Our target is a LAGLIDADG homing endonuclease domain-containing protein from Candidatus Woesearchaeota archaeon, and the sequence may be one domain of it. This family is best known for enzymes that cut DNA at long, specific sites.

Target sequence: MLTKLTFQGVLNLRTKKEGNGEAVIYTYKLIHLPKKDKIRFFYALKGRNGKKGILERLKIEQLGRTVLLASANKEKELDEFFAYWRCKPKKTRVKLL

The site combines helices, which supply D37, R40, Y43, I54, R57, E77, E80, F81, Y84 and W85, with loops that supply L33, R48 to K52 and R86. It is rich in positive charge, with a few acids and an aromatic patch among the basic residues. The binder is an antibody Fv, a VH paired with a VL, numbered sequentially along each chain as shown.

Starting VH and VL: VH: EVQLVESGGGLVQPGGSLRLSCAASGFTFSDYDMSWVRQAPGKGLEWVSLISSSGITNYADSVKGRFIISRDNSKNTLYLQMNSLRAEDTAVYYCARIIYGMLLDVWGQGTTVTVSS VL: DIQLTQSPSFLSASVGDRVTITCRASQGSTIHVAWYQQKPGKAPKLLIYGGITLRSGVPSRFSGSGSGTEFKLTISSLQPEDFATYYCQQDENDYSFTFGQGTRLEIK

The two are predicted to dock like this:
Amino acid sequence: MLTKLTFQGVLNLRTKKEGNGEAVIYTYKLIHLPKKDKIRFFYALKGRNGKKGILERLKIEQLGRTVLLASANKEKELDEFFAYWRCKPKKTRVKLL
Amino acid sequence: EVQLVESGGGLVQPGGSLRLSCAASGFTFSDYDMSWVRQAPGKGLEWVSLISSSGITNYADSVKGRFIISRDNSKNTLYLQMNSLRAEDTAVYYCARIIYGMLLDVWGQGTTVTVSS
Amino acid sequence: DIQLTQSPSFLSASVGDRVTITCRASQGSTIHVAWYQQKPGKAPKLLIYGGITLRSGVPSRFSGSGSGTEFKLTISSLQPEDFATYYCQQDENDYSFTFGQGTRLEIK
Repeated sequence: MLTKLTFQGVLNLRTKKEGNGEAVIYTYKLIHLPKKDKIRFFYALKGRNGKKGILERLKIEQLGRTVLLASANKEKELDEFFAYWRCKPKKTRVKLL
Repeated sequence: EVQLVESGGGLVQPGGSLRLSCAASGFTFSDYDMSWVRQAPGKGLEWVSLISSSGITNYADSVKGRFIISRDNSKNTLYLQMNSLRAEDTAVYYCARIIYGMLLDVWGQGTTVTVSS
Repeated sequence: DIQLTQSPSFLSASVGDRVTITCRASQGSTIHVAWYQQKPGKAPKLLIYGGITLRSGVPSRFSGSGSGTEFKLTISSLQPEDFATYYCQQDENDYSFTFGQGTRLEIK
């Protein structure tokens, strides 16, 4: 309950500001990565020691452990990030009201 | 457009010092890690140093203790202070932007450093 | 320290040929291989990242393959503008990286 309400509130506010309400939900898996590369991916995603990760740099919202929401104008750069890690995320296009 | 422009190269005697600059434009400089890469005449590419967006640094063994990488985010500028220069430091020095781990997606055109008596 | 060895170091080929350049890592995880093209007097240019993904604007005749410690760059039909030196690059951590020694591709 609480997570769902917070989730929708944060999602609408940030994503509407960054795009025209057009967004992409990314769902990904890391099973192909060795354990040390999963750790490096996590730091690349979230940052480490004050170093900005891609979520902060592109203002991407994390909806769950392996679920991201990006405004449509960030899709190309986020796709490149996943390609670097050899991830093939499932992408779902949405319109936010 | 994203651009990196190096400057400060020149001729210097062994044991001398030189400071390289790299002016960045077209992107939010403070969000990105940066690197210096060099190439001696007729040779391959060699990593020199990197600095994270937060200022954490690392160096190749060949330059550690002699070179100091730094950045000034207010001026969108990357620096390389080169001290105790040796003939083997003669190279073209490239500034490069790091993305997604260690990819070098944008390069400057380089500045030439010649260390000679 | 991960050492990258490219083979061949030098390749002479004709326009229209199919060429393959190999990058082999001495150890470690190597899923993060990139390929760069450098023409004389110019800065290197990123062609391929993640071992297999073409950067936007790179011609489709370029392809990357491989996994583990062995990666390949293939040019399916060599064009005059492809004569250059090619470098592979990998990182083993978030604080350093290395390049292969380069492969010079010249017109026959």

In the starting model, VH D31 and D33 form salt bridges with the target's K52 and K51, and VL D91 and D94 do the same with its R40. VH Y100 reaches into the patch around the target's F81 and Y84. Structures and outcomes alike are computed from modelled interfaces; nothing here is measured. Each candidate carries mutations on the baseline, the best design so far.

The first candidate is VL G51N/D94W, in CDR-L2 and CDR-L3. It is predicted to bind far worse, and the baseline stays. D94 loses its salt bridge with the target's R40, and neither new side chain is placed reliably. Tryptophan has no charge to offer an arginine, a likely part of the problem, though the two mutations cannot be separated.

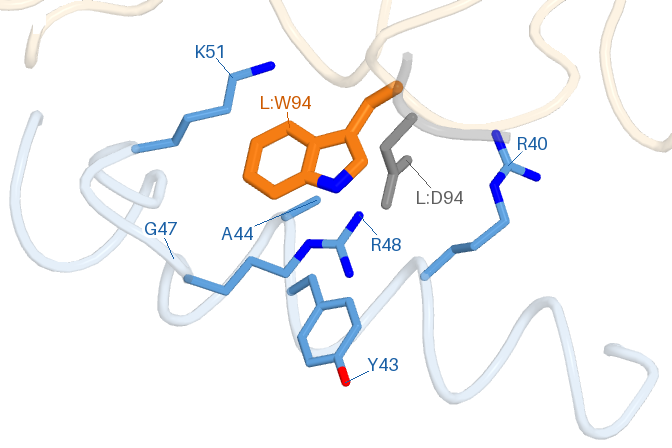
VL D94W near the target's R40, Y43 and K51, with the old side chain in gray, the new one in orange and the target's residues in blue. Here and below, any dashes link polar atoms that lie close in one sampled model; the discussion ignores those that don't recur across predictions.

Next comes VL H32V/N93Y, in CDR-L1 and CDR-L3. The modelled interaction gets weaker, so the baseline is unchanged. H32 hydrogen-bonds to the target's R40 and touches Y84 and W85; V32 keeps only the aromatic contacts. Y93 gains contact with the target's K36, I39 and R40 but gives up a backbone hydrogen bond to R40. Valine cannot form a side-chain hydrogen bond, which may contribute.

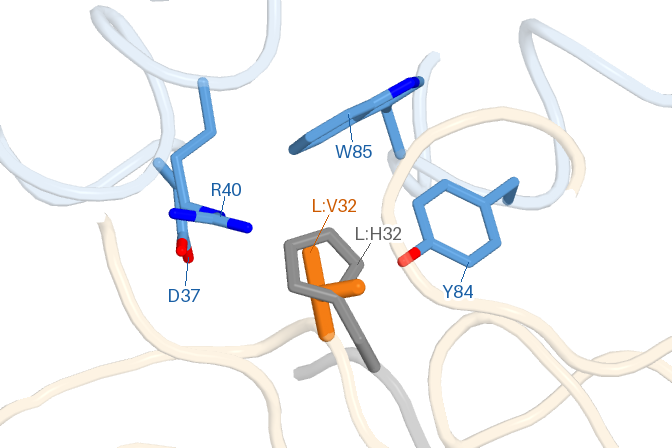
VL H32V beside the target's D37, R40, Y84 and W85.

The third candidate pairs VH S54G in CDR-H2 with VL R55K in CDR-L2. It outperforms the baseline in silico and replaces it. S54 rests against the target's G50, whereas G54 forms a backbone-to-backbone hydrogen bond there. R55 has no steady partner, whereas K55 forms a salt bridge with the target's E80. That pairing of opposite charges plausibly helps, but the gain belongs to the pair.

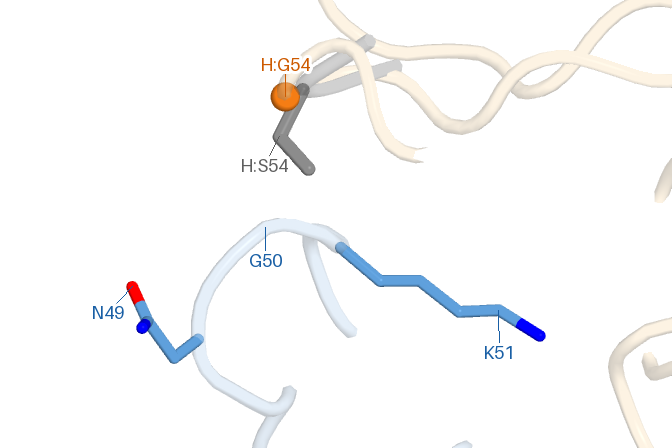
VH S54G at the target's N49, G50 and K51.

Now VL G50T/Y95N, in CDR-L2 and CDR-L3. This candidate is computed to be unfavorable and is dropped. T50 keeps the backbone hydrogen bond to the target's R86 and adds contact with Y84. N95 loses what little contact Y95 has with R48. Elsewhere, VH S52 loses its hydrogen bond to the G50 backbone and VH Y100 loses contact with I54. Those losses may outweigh the local gain.

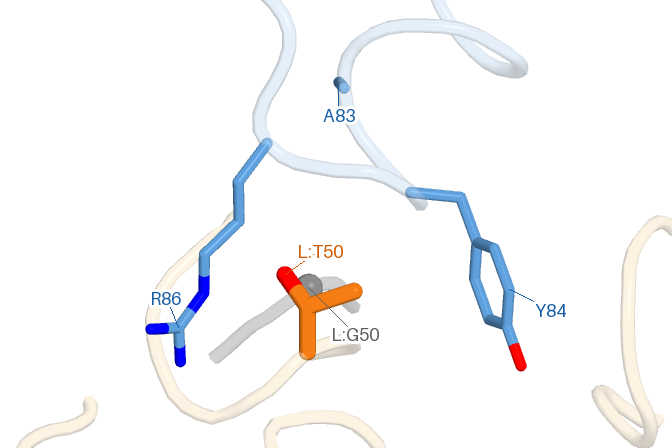
VL G50T near the target's A83, Y84 and R86.

The fifth candidate, VH Y100M with VL D91Y, changes both CDR3 loops. It underperforms by a wide margin in silico, and the baseline holds. Y100 touches the target's I54, E77, E80, F81 and Y84 and hydrogen-bonds to E80 and the E77 backbone; M100 keeps only contacts with E80, F81 and Y84. Y91 loses the salt bridge with R40, and VL D94 loses its own as well. Less polar contact and less charge pairing is a reasonable inference for the drop.

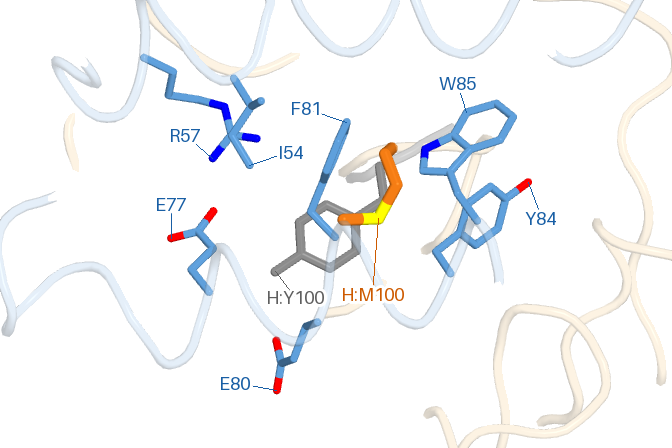
VH Y100M among the target's I54, E77, E80, F81 and Y84.

VH S52I in CDR-H2 joins VL D91E in CDR-L3. The modelled interaction gets weaker, and the baseline remains. E91 retains both the salt bridge with the target's R40 and the hydrogen bond to Y84, so its contacts do not account for the result. I52 exchanges a hydrogen bond to the G50 backbone for contact with K51; its side chain cannot hydrogen-bond, which may matter more.

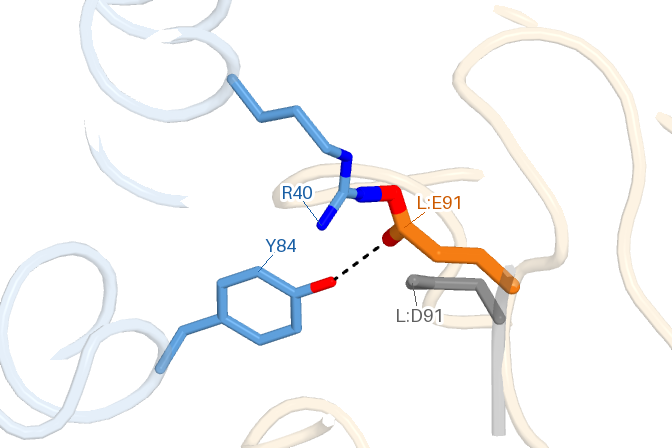
VL D91E facing the target's R40 and Y84.

The next candidate is VH D31W/Y32Q, both in CDR-H1. It is predicted to bind far worse and is not carried forward. W31 still touches the target's K52 and R57, but the salt bridge with K52 is gone. Q32 loses the hydrogen bond to R57 and nearly all contact with it. Removing a negative charge beside a lysine is a likely cost, though the mutations arrive together.

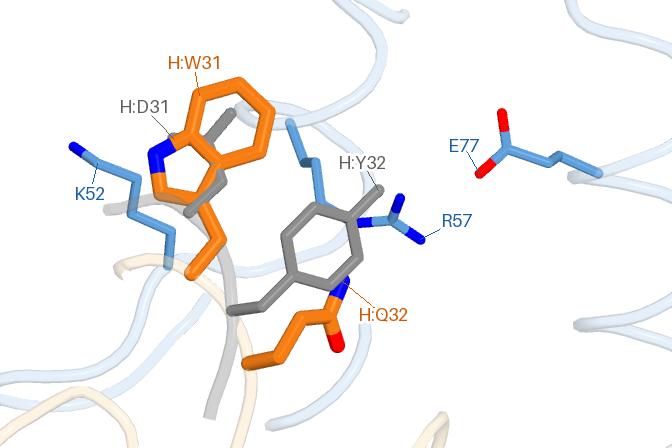
VH D31W/Y32Q near the target's K52, R57 and E77.

VH S52L with VL D94Y follows. It is computed to be unfavorable, leaving the baseline in place. L52 loses the hydrogen bond to the target's G50 backbone and makes only slight contact with K51. Y94 replaces the salt bridge with R40 by a hydrogen bond to the Y43 backbone and contact with Y43 and K51. The new contacts apparently do not repay the lost polar ones.

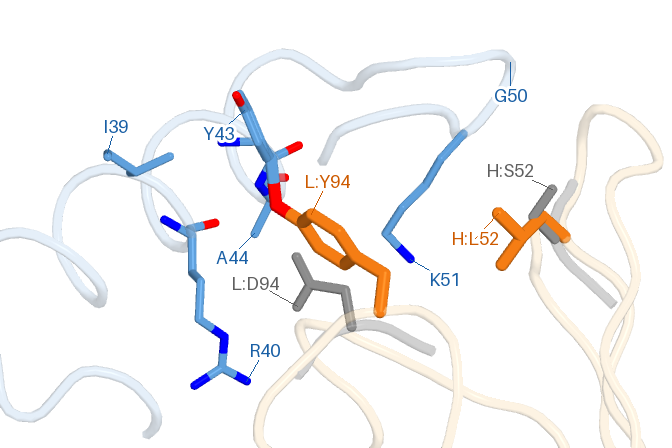
VL D94Y and VH S52L around the target's R40, Y43, G50 and K51.

The same two positions change again in VH S52R/VL D94E. This candidate also underperforms in silico, and the baseline stands. R52 hydrogen-bonds to the backbone of the target's R48 and N49 rather than G50. E94 keeps the negative charge but touches Y43 instead of pairing with R40. R52 also adds positive charge to a basic region, a plausible handicap.

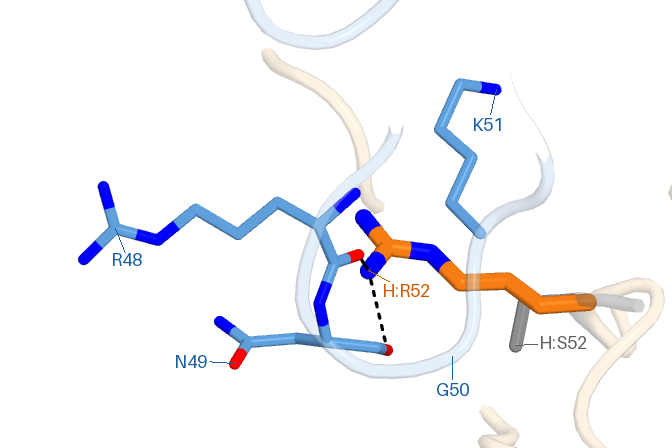
VH S52R at the target's R48, N49, G50 and K51.

VH D33R in CDR-H1 is combined with VL G50E in CDR-L2. Predicted binding falls sharply, so neither mutation is kept. D33 has a salt bridge with the target's K51; R33 forms one with E80 instead. E50 gains a salt bridge with R86 but loses the backbone hydrogen bond there. New salt bridges alone evidently do not rescue the candidate, and placing an arginine near K51 may be costly.

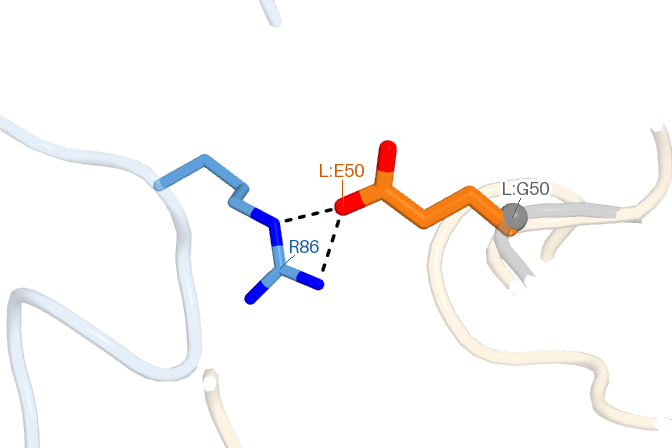
VL G50E at the target's R86, with the old binder laid onto the new pose.

Now VH S53T in CDR-H2 meets VL T53S in CDR-L2. The pair is predicted to bind better and becomes the new baseline. VH T53 keeps the hydrogen bond to the target's K52 backbone and adds contact with K52, while VL S53 loses most of its contact with A83. Threonine's extra methyl group offers a simple explanation on the VH side, but no candidate isolates it.

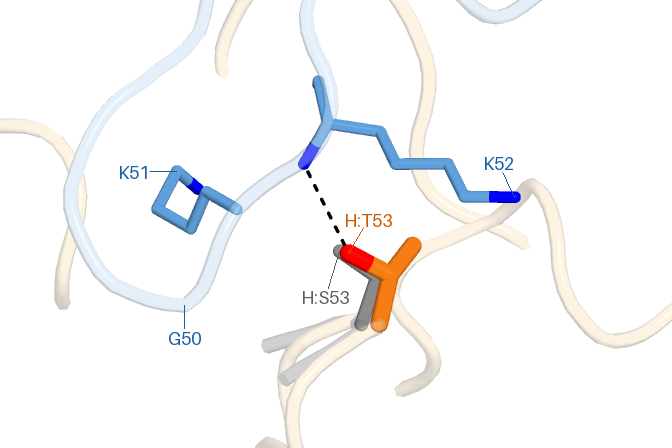
VH S53T at the target's G50, K51 and K52.

VH G54S/L103I restores a serine in CDR-H2 and alters CDR-H3. The result is a weaker modelled interaction, and the baseline is retained. S54 keeps the backbone hydrogen bond with the target's G50 and adds a side-chain one; I103 still touches Y84. VH Y100 loses contact with I54, but the local contacts do not explain the decline.

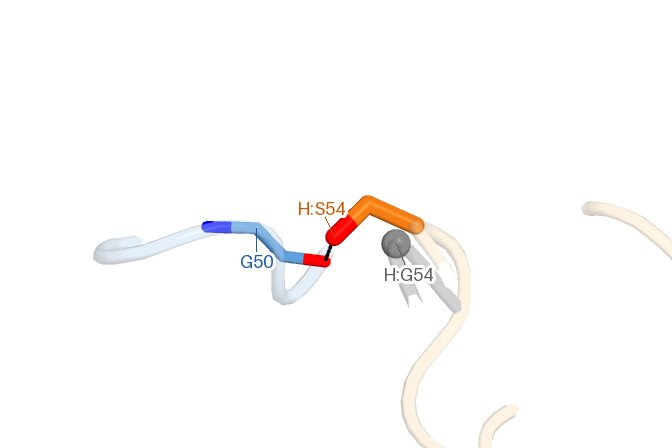
VH G54S beside the target's G50.

In VH S52E/T53P, adjacent CDR-H2 residues change. The candidate is computed to be strongly unfavorable, and the baseline survives. E52 gains a salt bridge with the target's R48 but loses the hydrogen bond to the G50 backbone. P53 loses all steady contact with K52, including the hydrogen bond to its backbone. Proline's side chain has no hydroxyl to replace threonine's, a probable contributor.

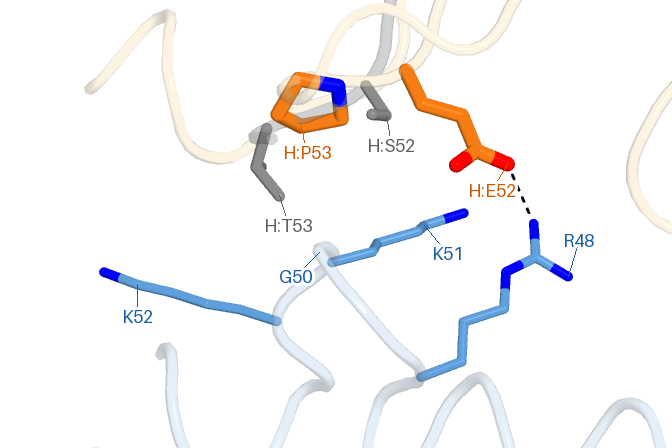
VH S52E/T53P near the target's R48, G50, K51 and K52.

VH Y32D in CDR-H1 is paired with VL E92D in CDR-L3. It fares far worse in the predictions and is set aside. D32 forms a salt bridge with the target's R57 but loses the tyrosine's broader contact and hydrogen bond. D92 loses a backbone hydrogen bond to K36. Charge alone may not replace an aromatic ring that also carries a hydroxyl.

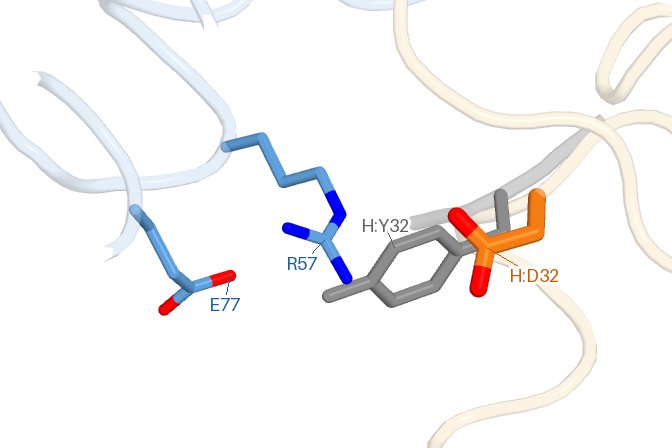
VH Y32D facing the target's R57 and E77.

VH L103F/VL D94W places larger aromatics in both CDR3 loops. Predicted binding is much worse, and the baseline is unchanged. L103 touches the target's Y84, and D94 holds R40 by a salt bridge; neither replacement is placed reliably. Loss of charge at D94 is again a likely factor, while added bulk at L103 may be another.

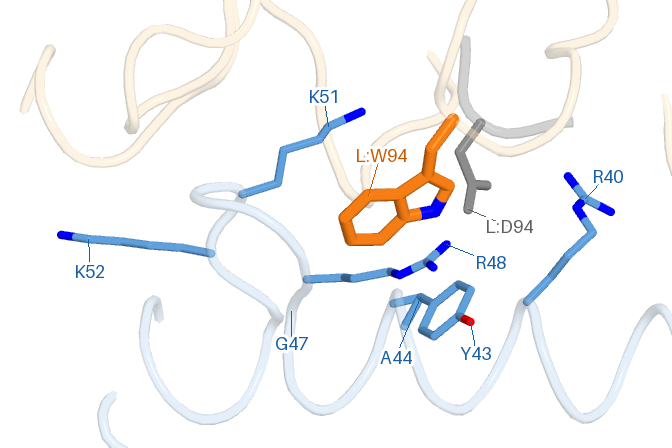
VL D94W near the target's R40, Y43, R48 and K51.

The next candidate is VL H32Y/Y95W, in CDR-L1 and CDR-L3. It outperforms the baseline in silico and takes its place. H32 touches the target's Y84 and W85; Y32 contacts D37, R40 and W85 and hydrogen-bonds to D37. W95 keeps contact with K51 but drops a hydrogen bond to R48. Tyrosine's combination of ring and hydroxyl plausibly suits this mixed pocket, though the credit is shared.

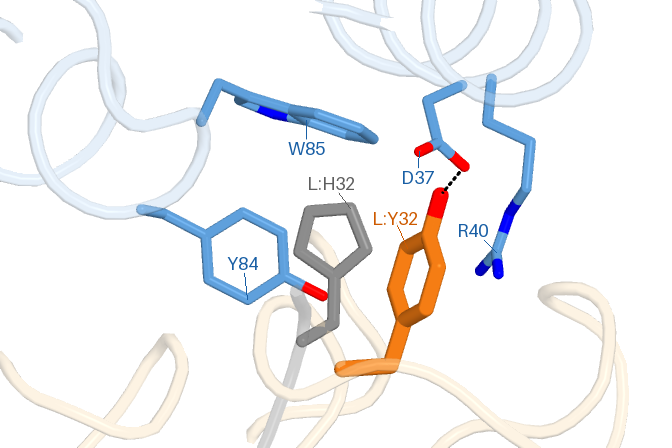
VL H32Y among the target's D37, R40, Y84 and W85.

VH Y100F/VL Y49F removes a hydroxyl from each of two tyrosines, one in CDR-H3 and one in the VL framework. The modelled interaction is essentially level with the baseline, which stays. F100 loses the hydrogen bond to the target's F81 backbone and contact with I54 but keeps F81 and Y84. F49 keeps its contacts with E80, A83 and Y84. The retained rings may make up for the missing hydroxyls.

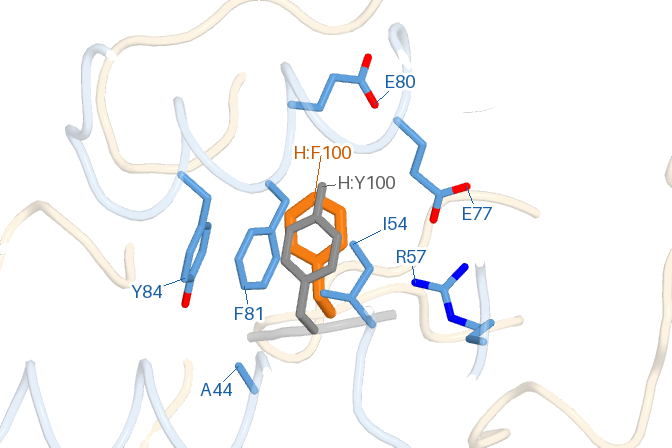
VH Y100F among the target's I54, E80, F81 and Y84.

No candidate follows, so the overall best is the baseline set by VL H32Y/Y95W. It also carries VH S53T and S54G and VL T53S and R55K, and is predicted to bind far better than the start.

Final VH and VL: VH: EVQLVESGGGLVQPGGSLRLSCAASGFTFSDYDMSWVRQAPGKGLEWVSLISTGGITNYADSVKGRFIISRDNSKNTLYLQMNSLRAEDTAVYYCARIIYGMLLDVWGQGTTVTVSS VL: DIQLTQSPSFLSASVGDRVTITCRASQGSTIYVAWYQQKPGKAPKLLIYGGISLKSGVPSRFSGSGSGTEFKLTISSLQPEDFATYYCQQDENDWSFTFGQGTRLEIK

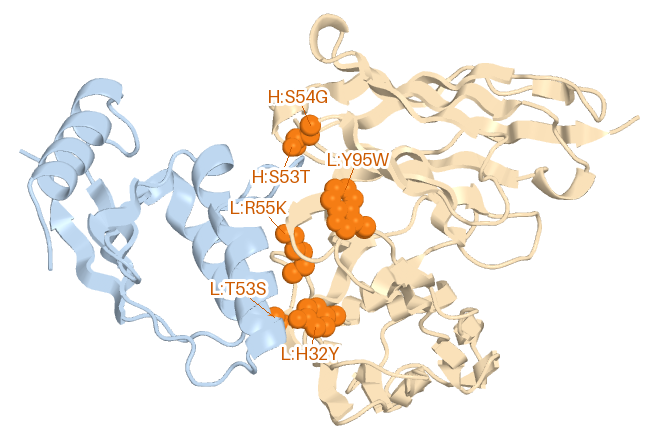
The whole final complex, with the target in pale blue, the binder in pale orange and the side chains that differ from the start as orange spheres.

What does this target want from a binder? The predictions favor acids facing its basic residues: VH D31 and D33 toward K52 and K51, and VL D91 and D94 toward R40. At D94, tryptophan, tyrosine and glutamate all lose the R40 salt bridge and all do worse, always alongside another mutation. At D91, even glutamate comes in a worse pair despite keeping its contacts, so aspartate is the safer choice.

In CDR-H2, they favor small residues: S52 to hydrogen-bond to the G50 backbone, T53 against K52, and G54 beside G50. Isoleucine, leucine, arginine and glutamate at position 52 all lose that G50 bond in weaker candidates. Proline at 53 is best avoided.

Aromatics suit VH Y32 against R57, VH 100 against F81 and Y84, and VL Y32 between D37 and W85. At VH 100, phenylalanine looks tolerable and methionine looks poor. Leucine remains the choice at VH 103. On the VL side, G50 by R86, K55 by E80 and W95 by K51 are reasonable to keep, though the evidence for each comes from paired mutations. Above all, a new salt bridge is no guarantee: several candidates gain one and are still predicted to bind worse.